The starting design is an 80-residue minibinder modelled against a NUDIX hydrolase from Alphaproteobacteria. All structures and binding outcomes here are computed predictions, and none comes from an assay.

Target sequence: MAPMSAGVLLYRRRGAEVDVLLVHPGGPFWRNKDAGSWQIPKGLIEPGEDASAAARREVEEELGIRLTGEFHRLGQLRQAGGKLVEAFALEQQVDIHAVESNLFEMEWPPRSGKMQSFPEIDEARWFALSSASPSMLISQRPLLDWLADYLRNDDSSASPLER

Starting design: MLEIDLYPKNGKEEFELAKKALEELAKENGYTLKKIEYDEDSDIIVAVFELEVSKELINDVGEVLHDYLGSGSYFEAINR

The binder's second helix forms the center of the interface, where Glu63 and Asp67 meet target lysines and His66 rests on the target's Phe29 and Trp30. The end of its first helix lies by the target's Gly81, its fourth strand sets Tyr74 and Phe75 against hydrophobic target residues, and its Tyr7 and Asp43 meet the target's Arg111.

## Variant 1: p.Ile44Val and p.Phe75Leu

Binder Ile44 only grazes target Arg111, while Phe75 rests on target Phe29. The variant shows essentially unchanged predicted binding, so the starting design remains the running best. The pose shifts and Val44 has no lasting contact, but Leu75 still meets Phe29, suggesting that this contact does not require a ring.

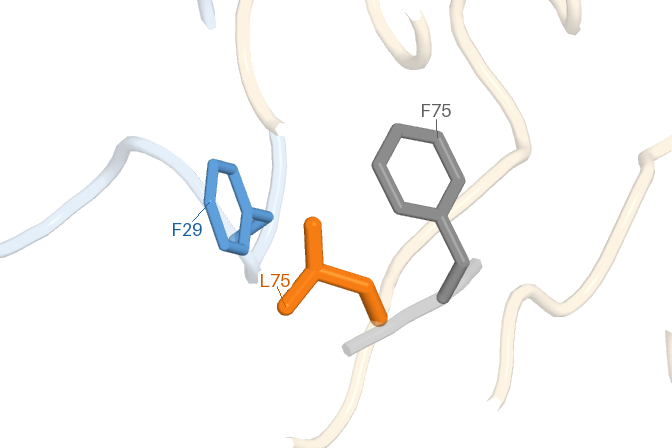
Binder p.Phe75Leu beside target Phe29, with the old side chain gray, the new one orange and the target blue. These views use one predicted model apiece and draw its polar contacts as dashes; the description keeps to bonds found in a majority of the models.

## Variant 2: p.Glu24Lys and p.Glu63Arg

Binder Glu24 has no stable target partner, whereas Glu63 forms salt bridges with target Lys42 and Lys83. The pair makes for a far worse predicted binder and is dropped. No reliable pose emerges. A likely cause is that arginine brings positive charge to a site already lined with lysines.

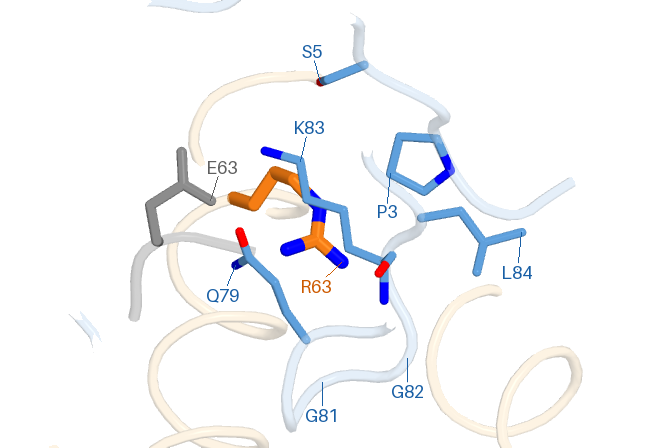
Binder p.Glu63Arg, overlaid on the earlier pose, near target Gln79 and Lys83.

## Variant 3: p.Gly72Trp and p.Phe75Tyr

Binder Gly72 skims target Phe104, Glu105 and Met106, and Phe75 contacts target Phe29. The variant's modelled grip loosens, and neither replacement is kept. Trp72 only brushes Met106, while Tyr75 leaves Phe29 for target Trp108 and Pro110. Either lost glycine flexibility or the added hydroxyl could unsettle this segment.

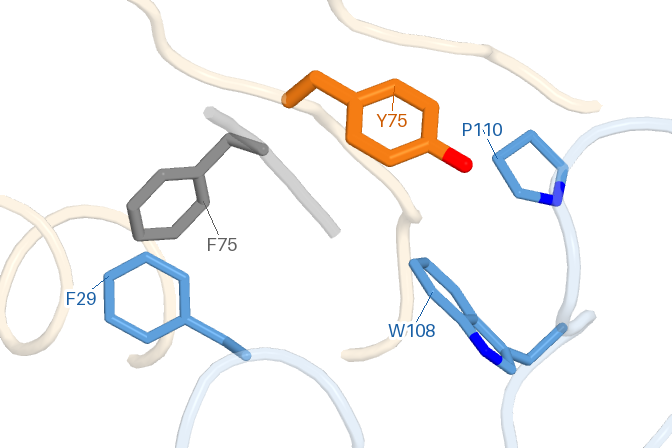
Binder p.Phe75Tyr with target Phe29, Trp108 and Pro110.

## Variant 4: p.Glu28Val and p.Val61Asp

Binder Glu28 lies against target Met1 and Ala2, and Val61 lightly touches target Ala80 and Gly81. These replacements are predicted to leave the binder far less able to bind, and are discarded. The complex cannot be modelled with confidence. Since Val61 hardly meets the target, a charge there may disturb the binder's own packing.

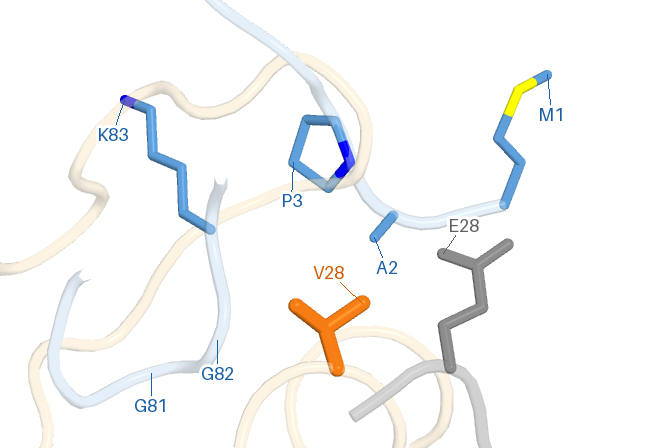
Binder p.Glu28Val, overlaid on the earlier pose, near target Met1, Ala2 and Gly81.

## Variant 5: p.Glu24Thr and p.Glu56Ala

Binder Glu24 makes no persistent contact, and Glu56, early in the second helix, leans on target Ile138. Incorporating both replacements is not expected to alter affinity appreciably, so the running best stands. Thr24 reaches target Gly81, and Ala56 still touches Ile138, a contact that apparently needs no charge.

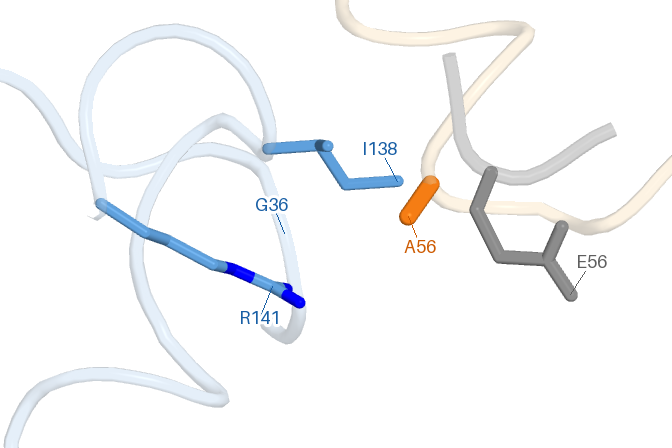
Binder p.Glu56Ala with target Gly36, Ile138 and Arg141.

## Variant 6: p.Asn29Ile and p.Phe75Gly

Binder Asn29 sits against target Gly81 and Gly82, and Phe75 against target Phe29. The variant shows poorer predicted binding and is set aside. Its placement is uncertain. Glycine removes a hydrophobic side chain and generally destabilizes strands, although Ile29 may also contribute.

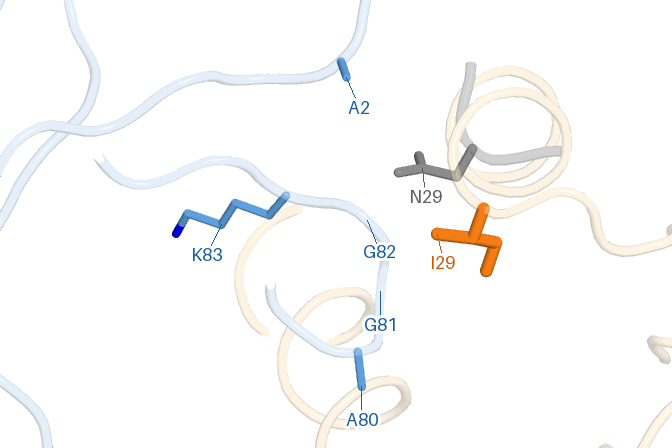
Binder p.Asn29Ile, overlaid on the earlier pose, near target Gly81 and Gly82.

## Variant 7: p.Glu28Gln and p.Ser73Phe

Binder Glu28 contacts the target's first two residues, while Ser73, in a loop, scarcely reaches target Met106. The pair makes for a far better predicted binder, which becomes the running best.

The pose shifts, and Phe73 settles against target Phe29 and Trp30. Binder Ile58 also meets Phe29, while binder Leu25 and Glu63 gain contacts with target Ala80. Gln28 only skirts the region around target Gly81. Covering two aromatic side chains with a third is the likeliest source of the gain, though neither replacement is tested alone.

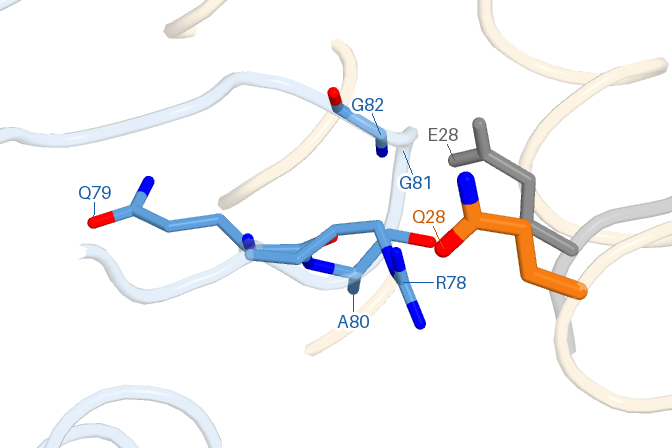
Binder p.Glu28Gln near target Arg78 to Gly82, with the old binder overlaid on the new pose.

## Variant 8: p.Tyr68Asn and p.Phe73Thr

In the new running best, Tyr68 hydrogen-bonds to the backbone of target Gly81, and Phe73 covers target Phe29 and Trp30. The variant's computed grip loosens, so it is not carried forward. Asn68 has no steady partner, and Thr73 just grazes Phe29. Threonine is probably too small to cover the aromatic patch, though the lost hydrogen bond could matter too.

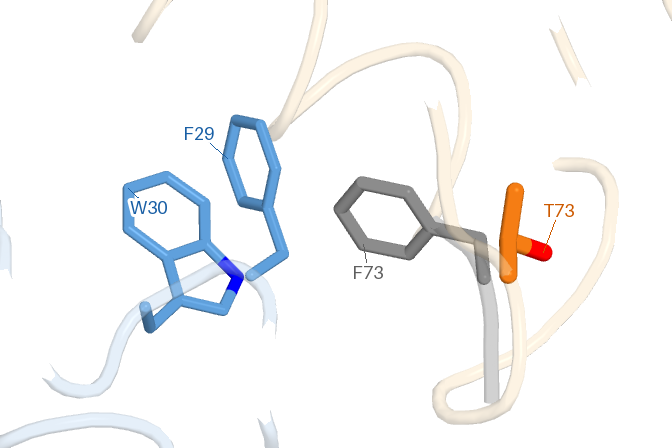
Binder p.Phe73Thr with target Phe29 and Trp30.

## Variant 9: p.Tyr68His and p.Tyr74Ser

Binder Tyr68 bonds to target Gly81, and Tyr74 nestles among target Pro28, Phe29, Trp108 and Pro110. The variant is predicted to be far less able to bind and is dropped. His68 barely reaches Gly81, Ser74 retains only Trp108, and binder Phe73 loses target Trp30. Aromatic rings pack well against prolines and other aromatics, so removing Tyr74 plausibly causes much of the damage.

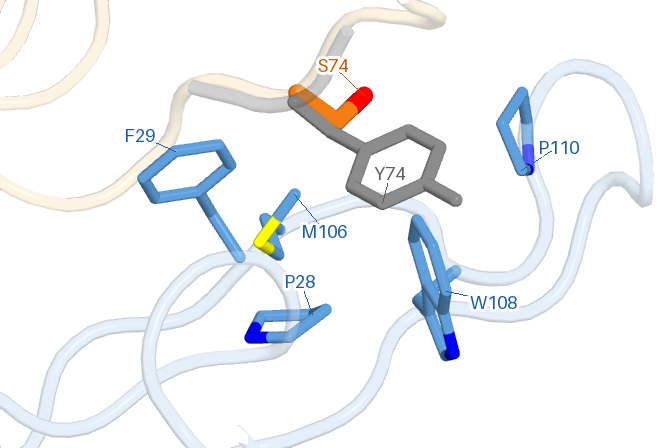
Binder p.Tyr74Ser with target Pro28, Phe29, Trp108 and Pro110.

## Variant 10: p.His66Gln and p.Ser71Pro

Binder His66 hydrogen-bonds to target Trp30, and Ser71 touches target Phe104. Incorporating the pair is expected to reduce affinity sharply, and the running best stays. Gln66 keeps the hydrogen bond, and Pro71 touches Phe104 and target Glu120, although binder Glu63 loses its bond to target Ala80. These contacts do not readily explain so large a drop.

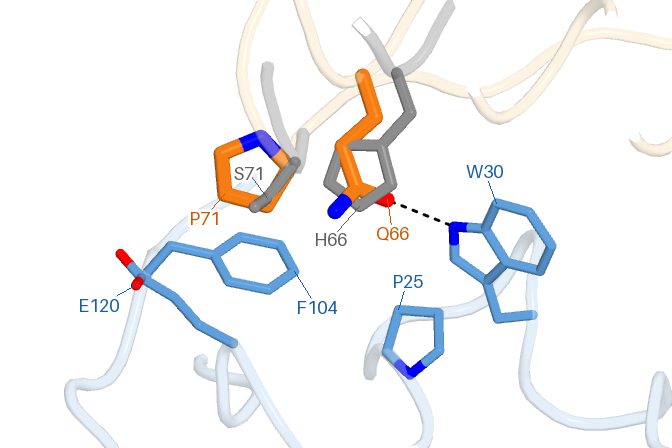
Binder p.His66Gln and p.Ser71Pro with target Pro25, Trp30, Phe104 and Glu120.

## Variant 11: p.Gly72Gln and p.Phe73Met

Binder Gly72 brushes target Phe104 and Met106, while Phe73 lies on target Phe29 and Trp30. The variant shows much poorer predicted binding and is discarded. Gln72 packs against Met106, but Met73 finds no lasting contact, and the pose shifts, undoing several contacts gained in variant 7. This suggests that a flexible hydrophobic chain cannot stand in for the ring, although losing glycine may add to the cost.

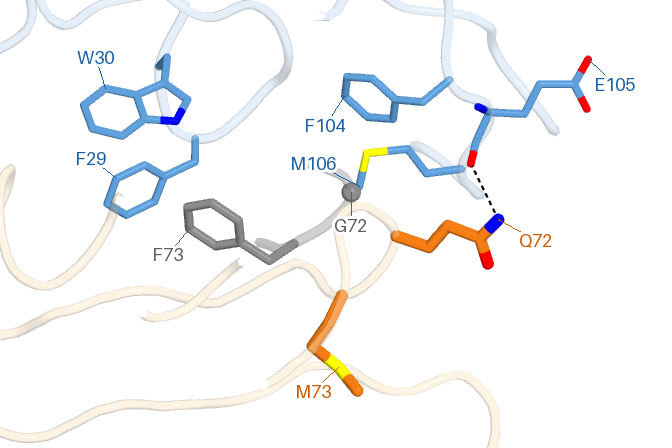
Binder p.Gly72Gln and p.Phe73Met with target Phe29, Trp30, Phe104 and Met106.

## Variant 12: p.Gln28Lys and p.Phe75Ile

Binder Gln28 lightly touches target Arg78 and the adjoining loop, and Phe75 meets target Phe29. The replacements make for a worse predicted binder and are not kept. Lys28 hydrogen-bonds to the backbone of target Gln79 but sits close to the positive Arg78. Ile75 retains Phe29, while binder Asp43 loses target Arg111. Charge repulsion may outweigh the new bond, though isoleucine could share the blame.

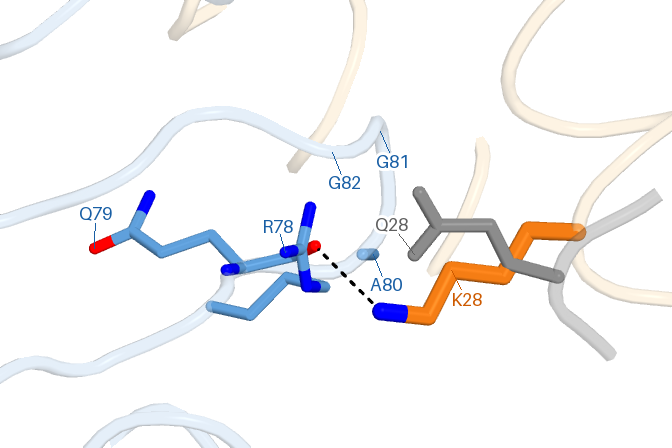
Binder p.Gln28Lys with target Arg78, Gln79 and Ala80.

## Variant 13: p.Tyr7Asp and p.Asp43Tyr

Binder Tyr7 rests on target Pro110 and Arg111, and Asp43 holds that arginine through a salt bridge and a backbone hydrogen bond. The modelled grip loosens, leaving the running best in place. Neither new residue keeps a stable target contact, and binder Tyr74 loses Pro110. The ring and the acid apparently cannot trade places around Arg111.

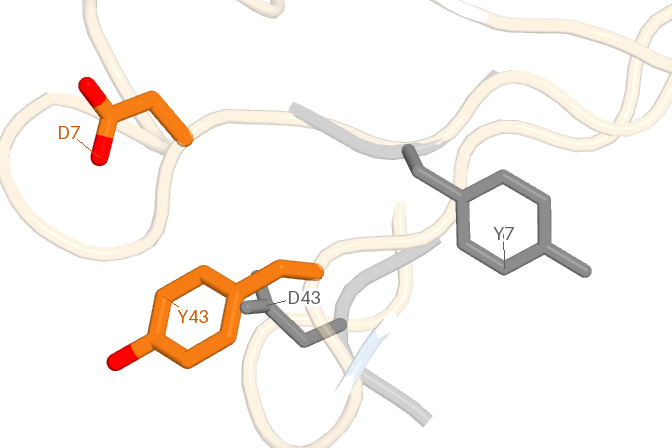
Binder p.Tyr7Asp and p.Asp43Tyr, with the old binder overlaid on the new pose and no target residue close enough to draw.

## Variant 14: p.Asn59Leu and p.Tyr68Asn

Both binder residues sit in the second helix and hydrogen-bond to the target's backbone, Asn59 at Ala35 and Tyr68 at Gly81. The replacements are predicted to leave the binder better able to bind, and both join the running best.

Leu59 packs against target Lys33 and Gly36, and binder His66 gains packing with target Trp30. Asn68 makes no steady contact, and binder Asp43 loses its salt bridge. Because Asn68 also appears in the poorer variant 8, leucine's nonpolar packing is the more plausible benefit, though it is not isolated.

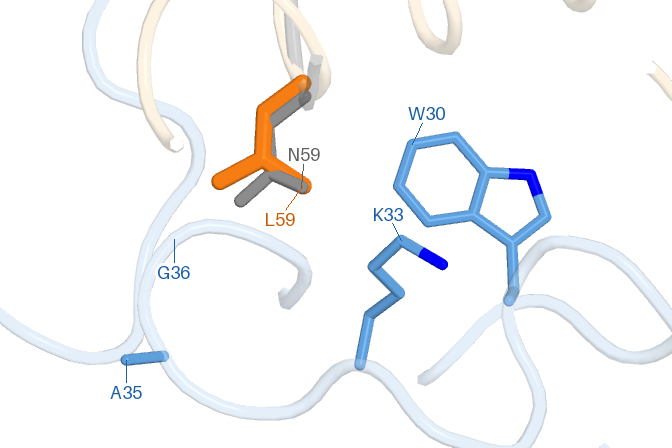
Binder p.Asn59Leu with target Trp30, Lys33, Ala35 and Gly36.

## Variant 15: p.Asp67Asn and p.Ser71Pro

Binder Asp67 forms a salt bridge with target Lys83 and a hydrogen bond with target Gln79, while Ser71 touches target Phe104. Incorporating the pair is expected to leave affinity about the same, and it is not adopted. Asn67 keeps hold of Lys83 through a backbone hydrogen bond, perhaps offsetting the lost charge, and Pro71 stays on Phe104. Proline's tolerance here points to p.His66Gln as the trouble in variant 10, although the backgrounds differ.

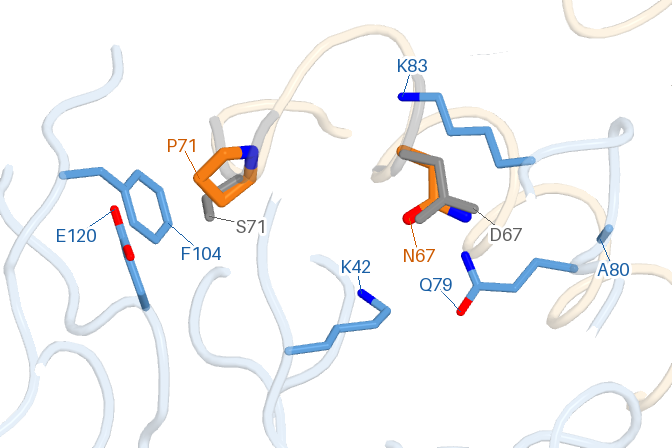
Binder p.Asp67Asn and p.Ser71Pro with target Gln79, Lys83 and Phe104.

## Variant 16: p.Ser71Glu and p.Phe75Ile

Binder Ser71 and Phe75 contact target Phe104 and Phe29, respectively. The variant shows far poorer predicted binding and is dropped. No dependable pose is found. Glu71 may be repelled by nearby target Glu120, and Ile75, also present in the poorer variant 12, may contribute.

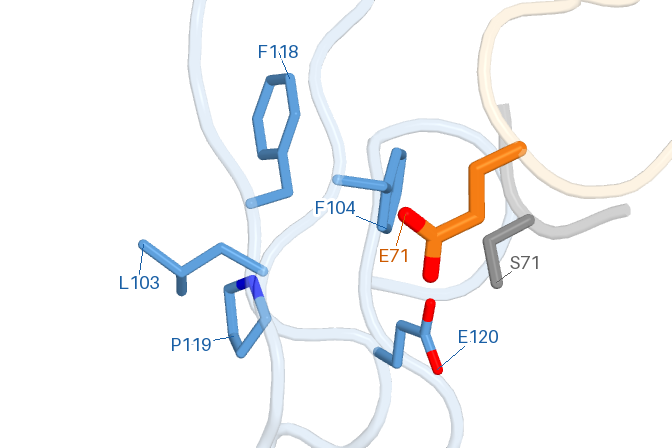
Binder p.Ser71Glu, overlaid on the earlier pose, near target Phe104 and Glu120.

## Variant 17: p.Ser42Lys and p.Ile58Val

Binder Ser42, in a loop, makes a backbone hydrogen bond with target Arg111, and Ile58 touches target Phe29. The pair makes for an essentially unchanged binder in the prediction and is not kept. Both contacts persist, probably because a backbone bond depends little on the side chain and valine resembles isoleucine.

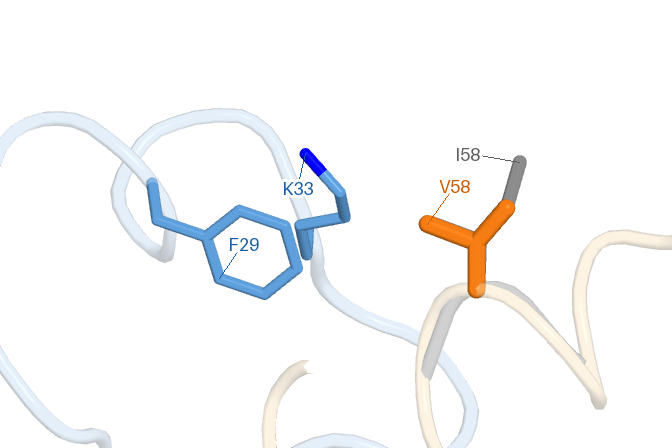
Binder p.Ile58Val with target Phe29 and Lys33.

## What the predictions favor

The best design overall is variant 14, which carries p.Glu28Gln, p.Asn59Leu, p.Tyr68Asn and p.Ser73Phe. It is predicted to bind far better than the starting design, with a confidently modelled interface.

Final design: MLEIDLYPKNGKEEFELAKKALEELAKQNGYTLKKIEYDEDSDIIVAVFELEVSKELILDVGEVLHDNLGSGFYFEAINR

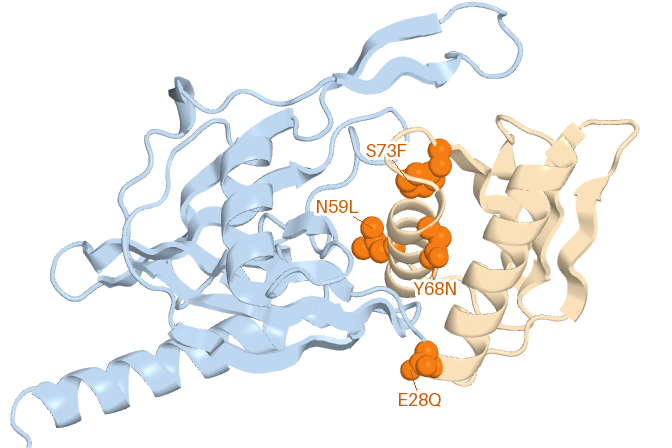
The final complex, with the target pale blue, the binder pale orange and the side chains that differ from the start as orange spheres.

The predictions favor a binder that covers the target's aromatic loops, with Phe73 on target Phe29 and Trp30, and Tyr74 among target Pro28, Phe29, Trp108 and Pro110. Nonpolar binder residues support these rings: isoleucine or valine at 58, leucine at 59, and phenylalanine or leucine at 75. The favored designs also keep His66 against target Trp30, Glu63 bonded to target Ala80 and Ser139, and Tyr7 and Asp43 beside target Arg111. Binder positions 42, 56 and 67 appear more forgiving.

The predictions disfavor losing the ring at binder position 73 or 74, enlarging Gly72, placing positive charge at 28 or 63, and placing negative charge at 61 or 71. Because every variant pairs two replacements, each of these single-position preferences remains an inference.